The target is a tetratricopeptide repeat protein, or possibly one domain of it. The binder, a nanobody, meets a mostly helical site where hydrophobic side chains lie beside charged ones.

Target sequence: MTTTTDPKFPDVEVQLTGEDGNAFFIVARVRKALERAGHREEAKQFFDQALKGTYDELIQTCMEWVTVH

Starting nanobody: QVQLVESGGGSVQAGGSLRLSCAASGSTSSILTLGWFRQAPGKEREGVAALLRRINYPYYANSVKGRFTVSLDNAKNTVYLQMNSLKPEDTALYYCAAGEEVSESPYDPRSYDYWGQGTQVTVSA

Predicted structure:
């Protein structure tokens, strides 16, 4: 069972610090990281979920799915 | 197939404003990104503004931040570029672009699948 502090794929790590908060960069990088880890169907699910709402919800979705630095 | 038609270009004096429109037609439901590019004579095409459609997220080139605003009217399938405080260096042919994928590089022209023919903006001193 997933907790609020553990991402779905904790071994998938994405570096986002030092970026200007560019949502194009953020969502594309996380999707690619999931695909490279062999989670192609999950990458589609992430992508669809991340783009359902607001910028803040996109950021929250990234943190729920992967380890963000 | 998506077709893009820009309009609203013209001539203004420095400090003036123009609003560009880009009407999209065809199978537009697959479009995830919208972009505005410009090309001045003797220069490479450069990205000006981009919009991540589903979350209405704009992203601007540093040279236009605070002066240009991108927006979308989903009912009309039209994206706009409001250009305020125009400068002579904004003179260029402006292009609308649309993409079916989201790329890390929204200002790379190769990230877009469809292009309009361009509309001229001329800003005199």
């Amino acid at each position: 069972m997933t907790t609020t502090t553990d991402p779905k794929f904790p071994d998938v790590e994405v570096q986002l610090t030092g970026e200007d908060g560019n949502a194009f960069f953020i969502v594309a990088r996380v999707r690619k990281a999931l695909e490279r880890a062999g989670h192609r169907e999950e990458a589609k699910q992430f992508f669809d979920q991340a783009l359902k709402g607001t910028y803040d919800e996109l950021i929250q979705t990234c943190m729920e799915w992967v380890t963000v630095h | 197939q998506v077709q893009l038609v820009e309009s609203g270009g013209g001539s203004v004096q420095a400090g003036g404003s123009l609003r560009l429109s880009c009407a999209a037609s065809g199978s537009t439901s697959s479009i995830l990104t919208l972009g505005w590019f410009r090309q001045a004579p003797g220069k490479e095409r450069e990205g000006v503004a981009a919009l991540l459609r589903r979350i209405n997220y704009p992203y601007y080139a540093n040279s236009v931040k605070g002066r240009f605003t991108v927006s979308l009217d989903n009912a009309k399938n039209t994206v706009y570029l409001q250009m305020n405080s125009l400068k002579p260096e904004d003179t260029a042919l402006y292009y609308c672009a649309a993409g079916e994928e989201v790329s890390e590089s929204p200002y790379d022209p190769r990230s877009y699948d469809y292009w309009g023919q361009g509309t001229q903006v001329t800003v005199s001193a």

All structures and outcomes here are a model's predictions, plausible but untested by experiment. Residues are numbered sequentially along each chain.

## Variant 1: S105D

Ser105, in the binder's CDR3 loop, has no steady contact with the target. What does adding a negative charge with S105D do?

Result: Predicted binding is stronger, and the change is kept. Asp105 has no steady partner either, so contacts do not explain the gain.

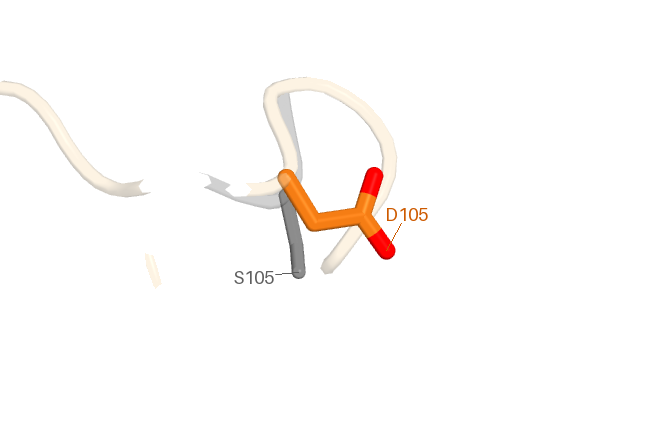
S105D, with the old side chain gray and the new one orange; target residues, blue in close-ups, are too distant to appear. Dashes in these pictures mark polar contacts in a single prediction; the text follows the consensus of the predictions, so the two can differ.

## Variant 2: E100L and Y107L

The binder's Glu100 and Tyr107, also in CDR3, likewise lack lasting target contacts. What if both become leucine?

Result: Predicted affinity rises, and both changes join the running best. Neither leucine steadily touches the target, leaving the cause and each one's share unclear.

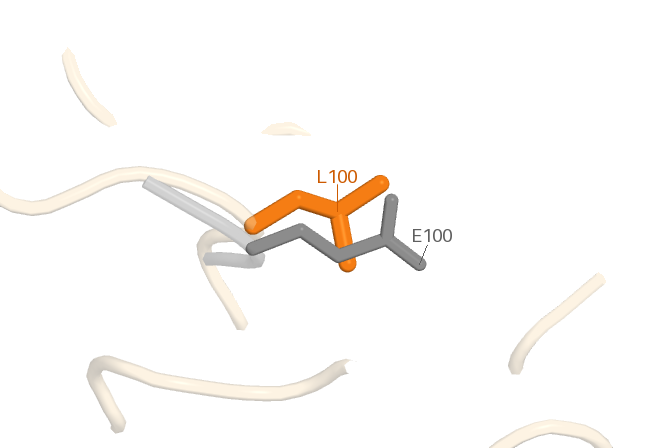
E100L, with no target residue near enough to draw.

## Variant 3: Y59K

In CDR2, Tyr59 rests against the target's Asn22 and Phe24. How does a flexible, positively charged lysine compare?

Result: The variant is predicted to bind more weakly. Lys59 keeps both neighbours and adds a salt bridge to target Asp20, which apparently cannot make up for the aromatic ring.

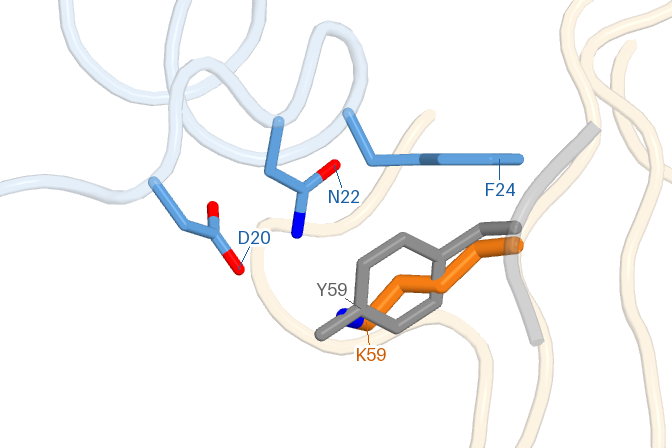
Y59K with target Asp20, Asn22 and Phe24.

## Variant 4: Y57D

Tyr57 of CDR2 touches target Asn22, Ala23, Phe24 and Tyr55, and hydrogen-bonds to the Ala23 backbone. What happens with aspartate here?

Result: Predicted affinity falls sharply. Asp57 reaches only Ala23 and loses the hydrogen bond. A short, charged side chain probably cannot fill this largely nonpolar space.

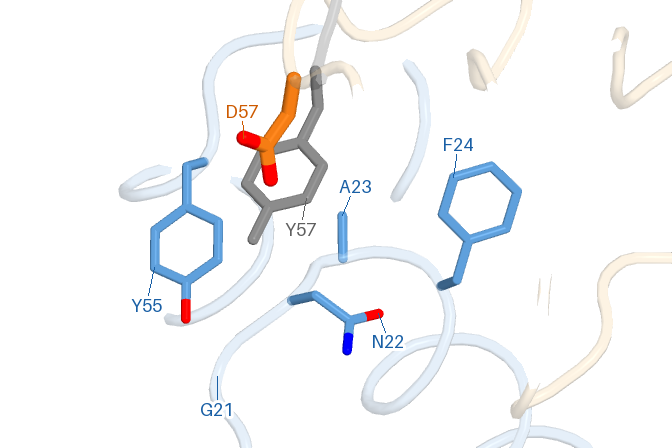
Y57D with target Gly21, Asn22, Ala23, Phe24 and Tyr55.

## Variant 5: S103L

Ser103 of CDR3 grazes target Phe24, Phe25 and Ala28. Does a larger, hydrophobic leucine make a difference?

Result: Predicted binding is about the same, so serine stays. Leu103 only brushes Phe24 and Ala28, suggesting that its extra bulk finds little to cover.

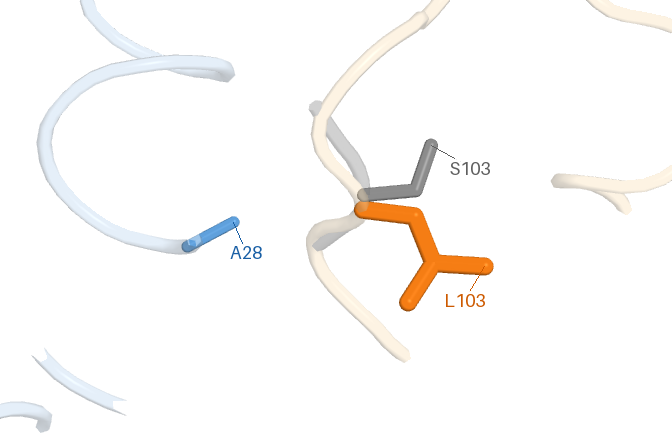
S103L beside target Ala28.

## Variant 6: Y59G

Glycine would remove the binder's Tyr59 side chain from its place against target Asn22 and Phe24. What follows?

Result: Predicted binding is much weaker. Gly59 hardly reaches Phe24, and binder Thr33 loses its contact with that ring too. The tyrosine probably helps enclose Phe24.

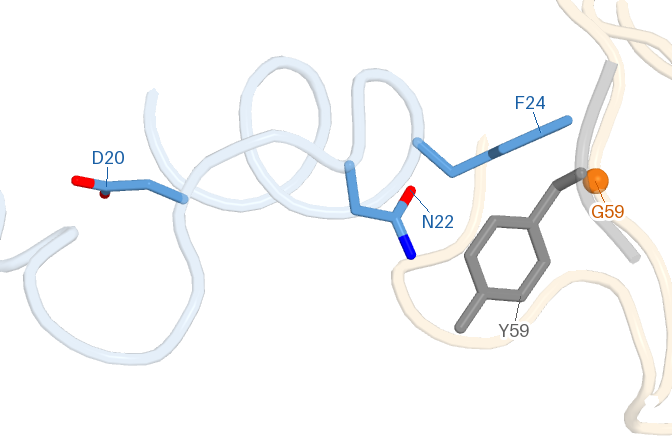
Y59G with target Asp20, Asn22 and Phe24.

## Variant 7: L52I and V102I

Leu52 of CDR2 contacts target Ala23, Phe24 and Leu51, while Val102 of CDR3 meets Phe24, Val27 and Phe47. How does isoleucine fare at both positions?

Result: Predicted affinity falls. Ile52 loses Leu51, and Ile102 trades Val27 for Leu51. Shape seems to matter even among similar hydrophobic residues, though this pair cannot show which change is responsible.

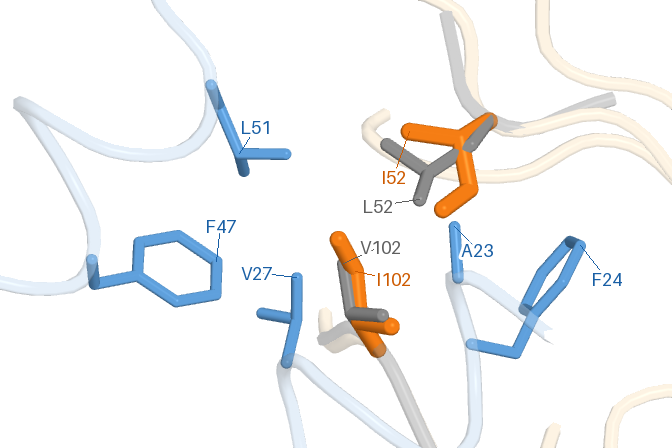
L52I and V102I with target Ala23, Phe24, Val27, Phe47 and Leu51.

## Variant 8: Y59R

Arginine has a flat, charged tip. What happens when it replaces the binder's Tyr59 against target Asn22 and Phe24?

Result: This variant is predicted to bind more weakly. Arg59 keeps both contacts, but binder Ala50 loses touch with Phe24. Together with lysine and glycine, this suggests a preference for an aromatic ring.

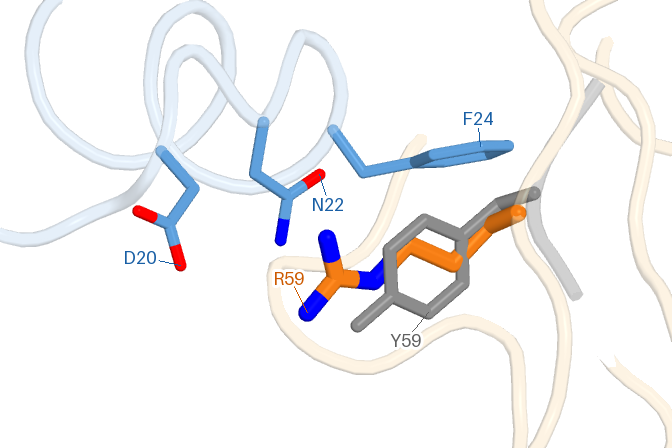
Y59R with target Asp20, Asn22 and Phe24.

## Variant 9: E101D

Glu101 of CDR3 pairs with target Arg31 in the starting design but has no steady partner in the running best. What does shortening it to aspartate do?

Result: The nanobody is predicted to bind more tightly, and E101D is carried forward. Asp101 forms a salt bridge with Arg31, which also gains a hydrogen bond to the binder's Val102 backbone. The shorter acid may hold the arginine closer to the loop.

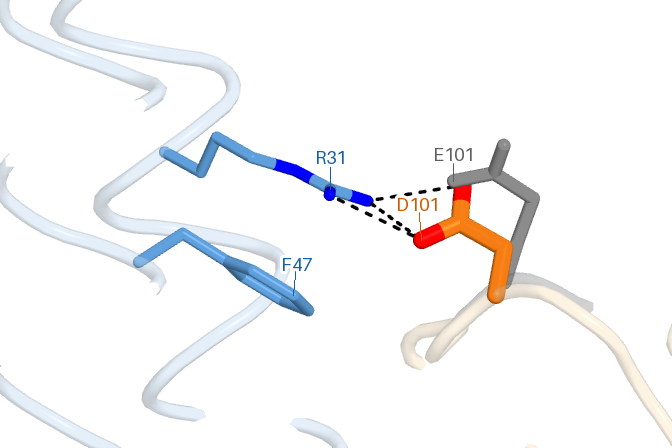
E101D with target Arg31 and Phe47.

## Variant 10: I55M and E104L

Ile55 of CDR2 leans on target Leu51. Glu104 of CDR3 lies against target Phe25 and Arg29, with salt bridges to Arg29 and Lys32. What if they become methionine and leucine, respectively?

Result: Predicted binding is weaker. Met55 adds target Ala23, Thr54 and Leu58, and Leu104 adds Ala28, but both salt bridges vanish. Binder Tyr57 also loses a hydrogen bond to target Gly21. The losses may outweigh the added packing, though neither change is isolated.

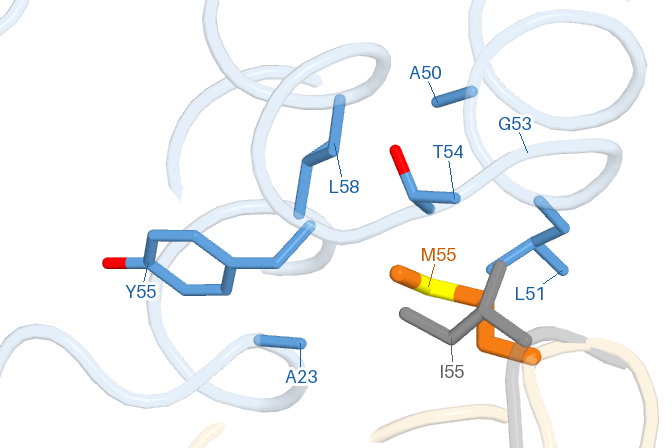
I55M with target residues including Ala23, Leu51, Thr54 and Leu58.

## Variant 11: E104N

How does a shorter, neutral asparagine compare with the binder's Glu104, which bridges target Arg29 and Lys32 and touches Phe25?

Result: Predicted affinity falls. Asn104 retains only Phe25, so the missing charge pairs are the likely cost.

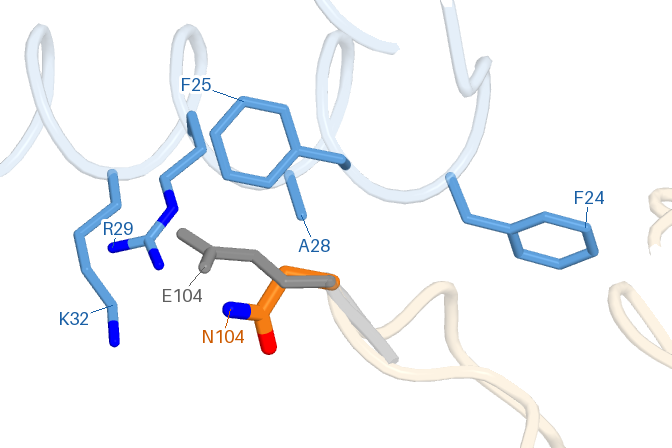
E104N with target Phe24, Phe25, Ala28, Arg29 and Lys32.

## Variant 12: I55G

The binder's Ile55 contacts target Leu51. What comes of replacing it with glycine?

Result: The variant is predicted to bind far more weakly. Gly55 scarcely meets Leu51. Binder Tyr57 shifts toward target Leu51 and Gly53, giving up Asn22 and its hydrogen bonds to Gly21 and Ala23. Isoleucine may therefore also brace the tyrosine.

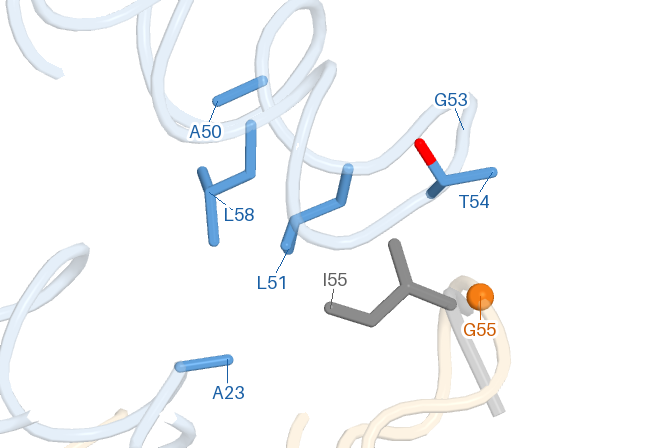
I55G with target residues including Ala23, Leu51 and Gly53.

## Variant 13: D101L

The binder's Asp101 pairs with target Arg31. What does leucine, similarly branched but nonpolar, do here?

Result: Predicted affinity falls steeply. Leu101 has no steady target contact, and the hydrogen bond between binder Val102 and Arg31 disappears. Both links to the arginine appear to depend on the aspartate.

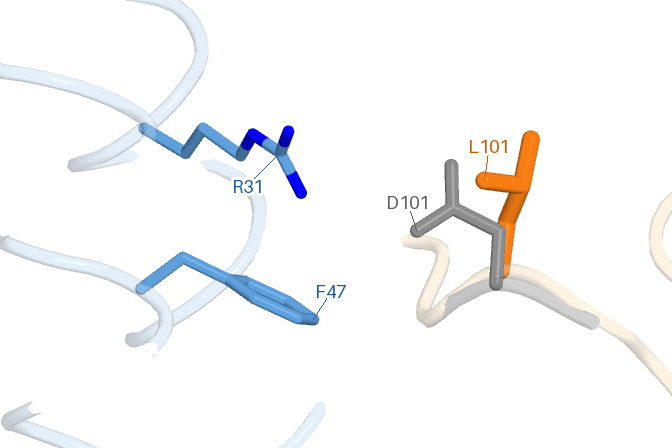
D101L with target Arg31 and Phe47.

## Variant 14: I55V and Y57H

Binder Ile55 touches target Leu51, while binder Tyr57 hydrogen-bonds to the Gly21 and Ala23 backbone and contacts Asn22, Ala23, Phe24 and Tyr55. How do the smaller valine and histidine compare?

Result: Predicted binding is weaker. Val55 keeps Leu51 and adds target Thr54 and Tyr55, but His57 loses Asn22, Phe24 and the Ala23 hydrogen bond. The smaller ring is a plausible cause, although valine may contribute.

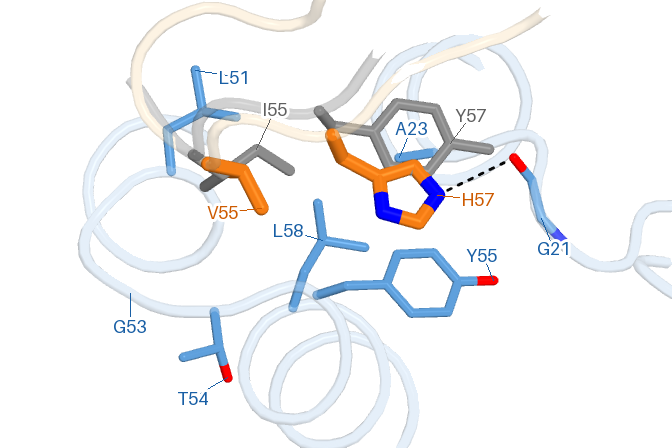
I55V and Y57H with target residues including Gly21, Ala23, Leu51 and Tyr55.

## Variant 15: L52I

The binder's Leu52 sits among target Ala23, Phe24 and Leu51. What does isoleucine do here on its own?

Result: Predicted affinity falls. Ile52 again loses Leu51, probably because branching nearer the backbone alters its reach.

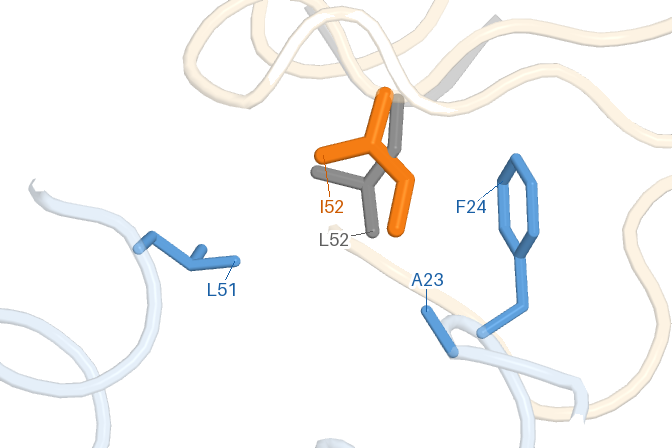
L52I with target Ala23, Phe24 and Leu51.

## Variant 16: T33N and I55L

Thr33 of CDR1 touches target Phe24, and Ile55 of CDR2 touches target Leu51. What happens with asparagine and leucine in their places?

Result: The variant is predicted to bind more weakly. Both contacts persist and Leu55 adds target Thr54, so the contacts offer no clear explanation.

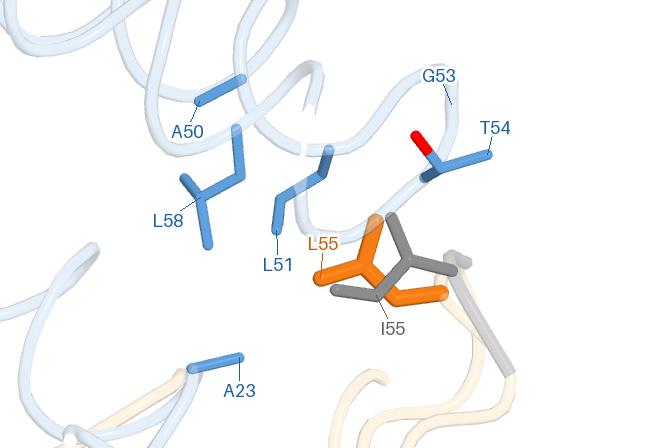
I55L with target residues including Leu51 and Thr54.

## What the predictions favor

The best design overall carries S105D, E100L, Y107L and E101D. It is predicted to bind far more tightly than the start, with a confidently modelled interface.

Final nanobody: QVQLVESGGGSVQAGGSLRLSCAASGSTSSILTLGWFRQAPGKEREGVAALLRRINYPYYANSVKGRFTVSLDNAKNTVYLQMNSLKPEDTALYYCAAGLDVSEDPLDPRSYDYWGQGTQVTVSA

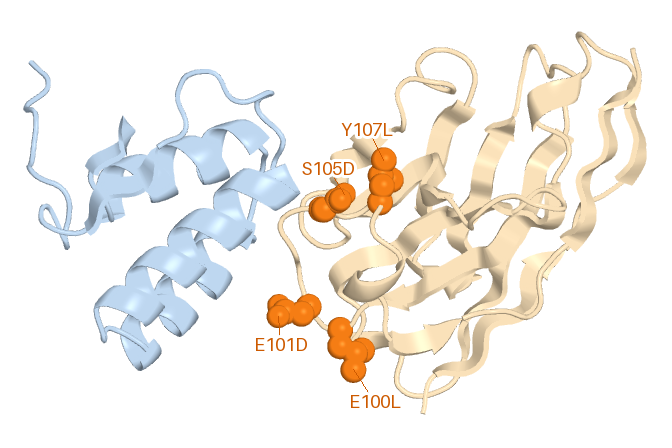
The final complex, with the target pale blue, the binder pale orange and the changed side chains as orange spheres.

The predictions favor a binder that surrounds target Phe24, here with Thr33, Ala50, Leu52, Tyr57, Tyr59, Val102 and Pro106. They prefer tyrosines at 57, for packing and hydrogen bonds to the target backbone, and at 59, for an aromatic face. Leucine at 52 and isoleucine at 55 suit target Leu51.

Beside this core they favor acids: a short Asp101 for target Arg31, and Glu104 for target Arg29 and Lys32. Binder Asp105 and the leucine pair at 100 and 107 help without steady contacts. The changes to avoid are replacing the interface tyrosines, removing the side chain at 55, rebranching Leu52 and neutralizing the acids at 101 and 104.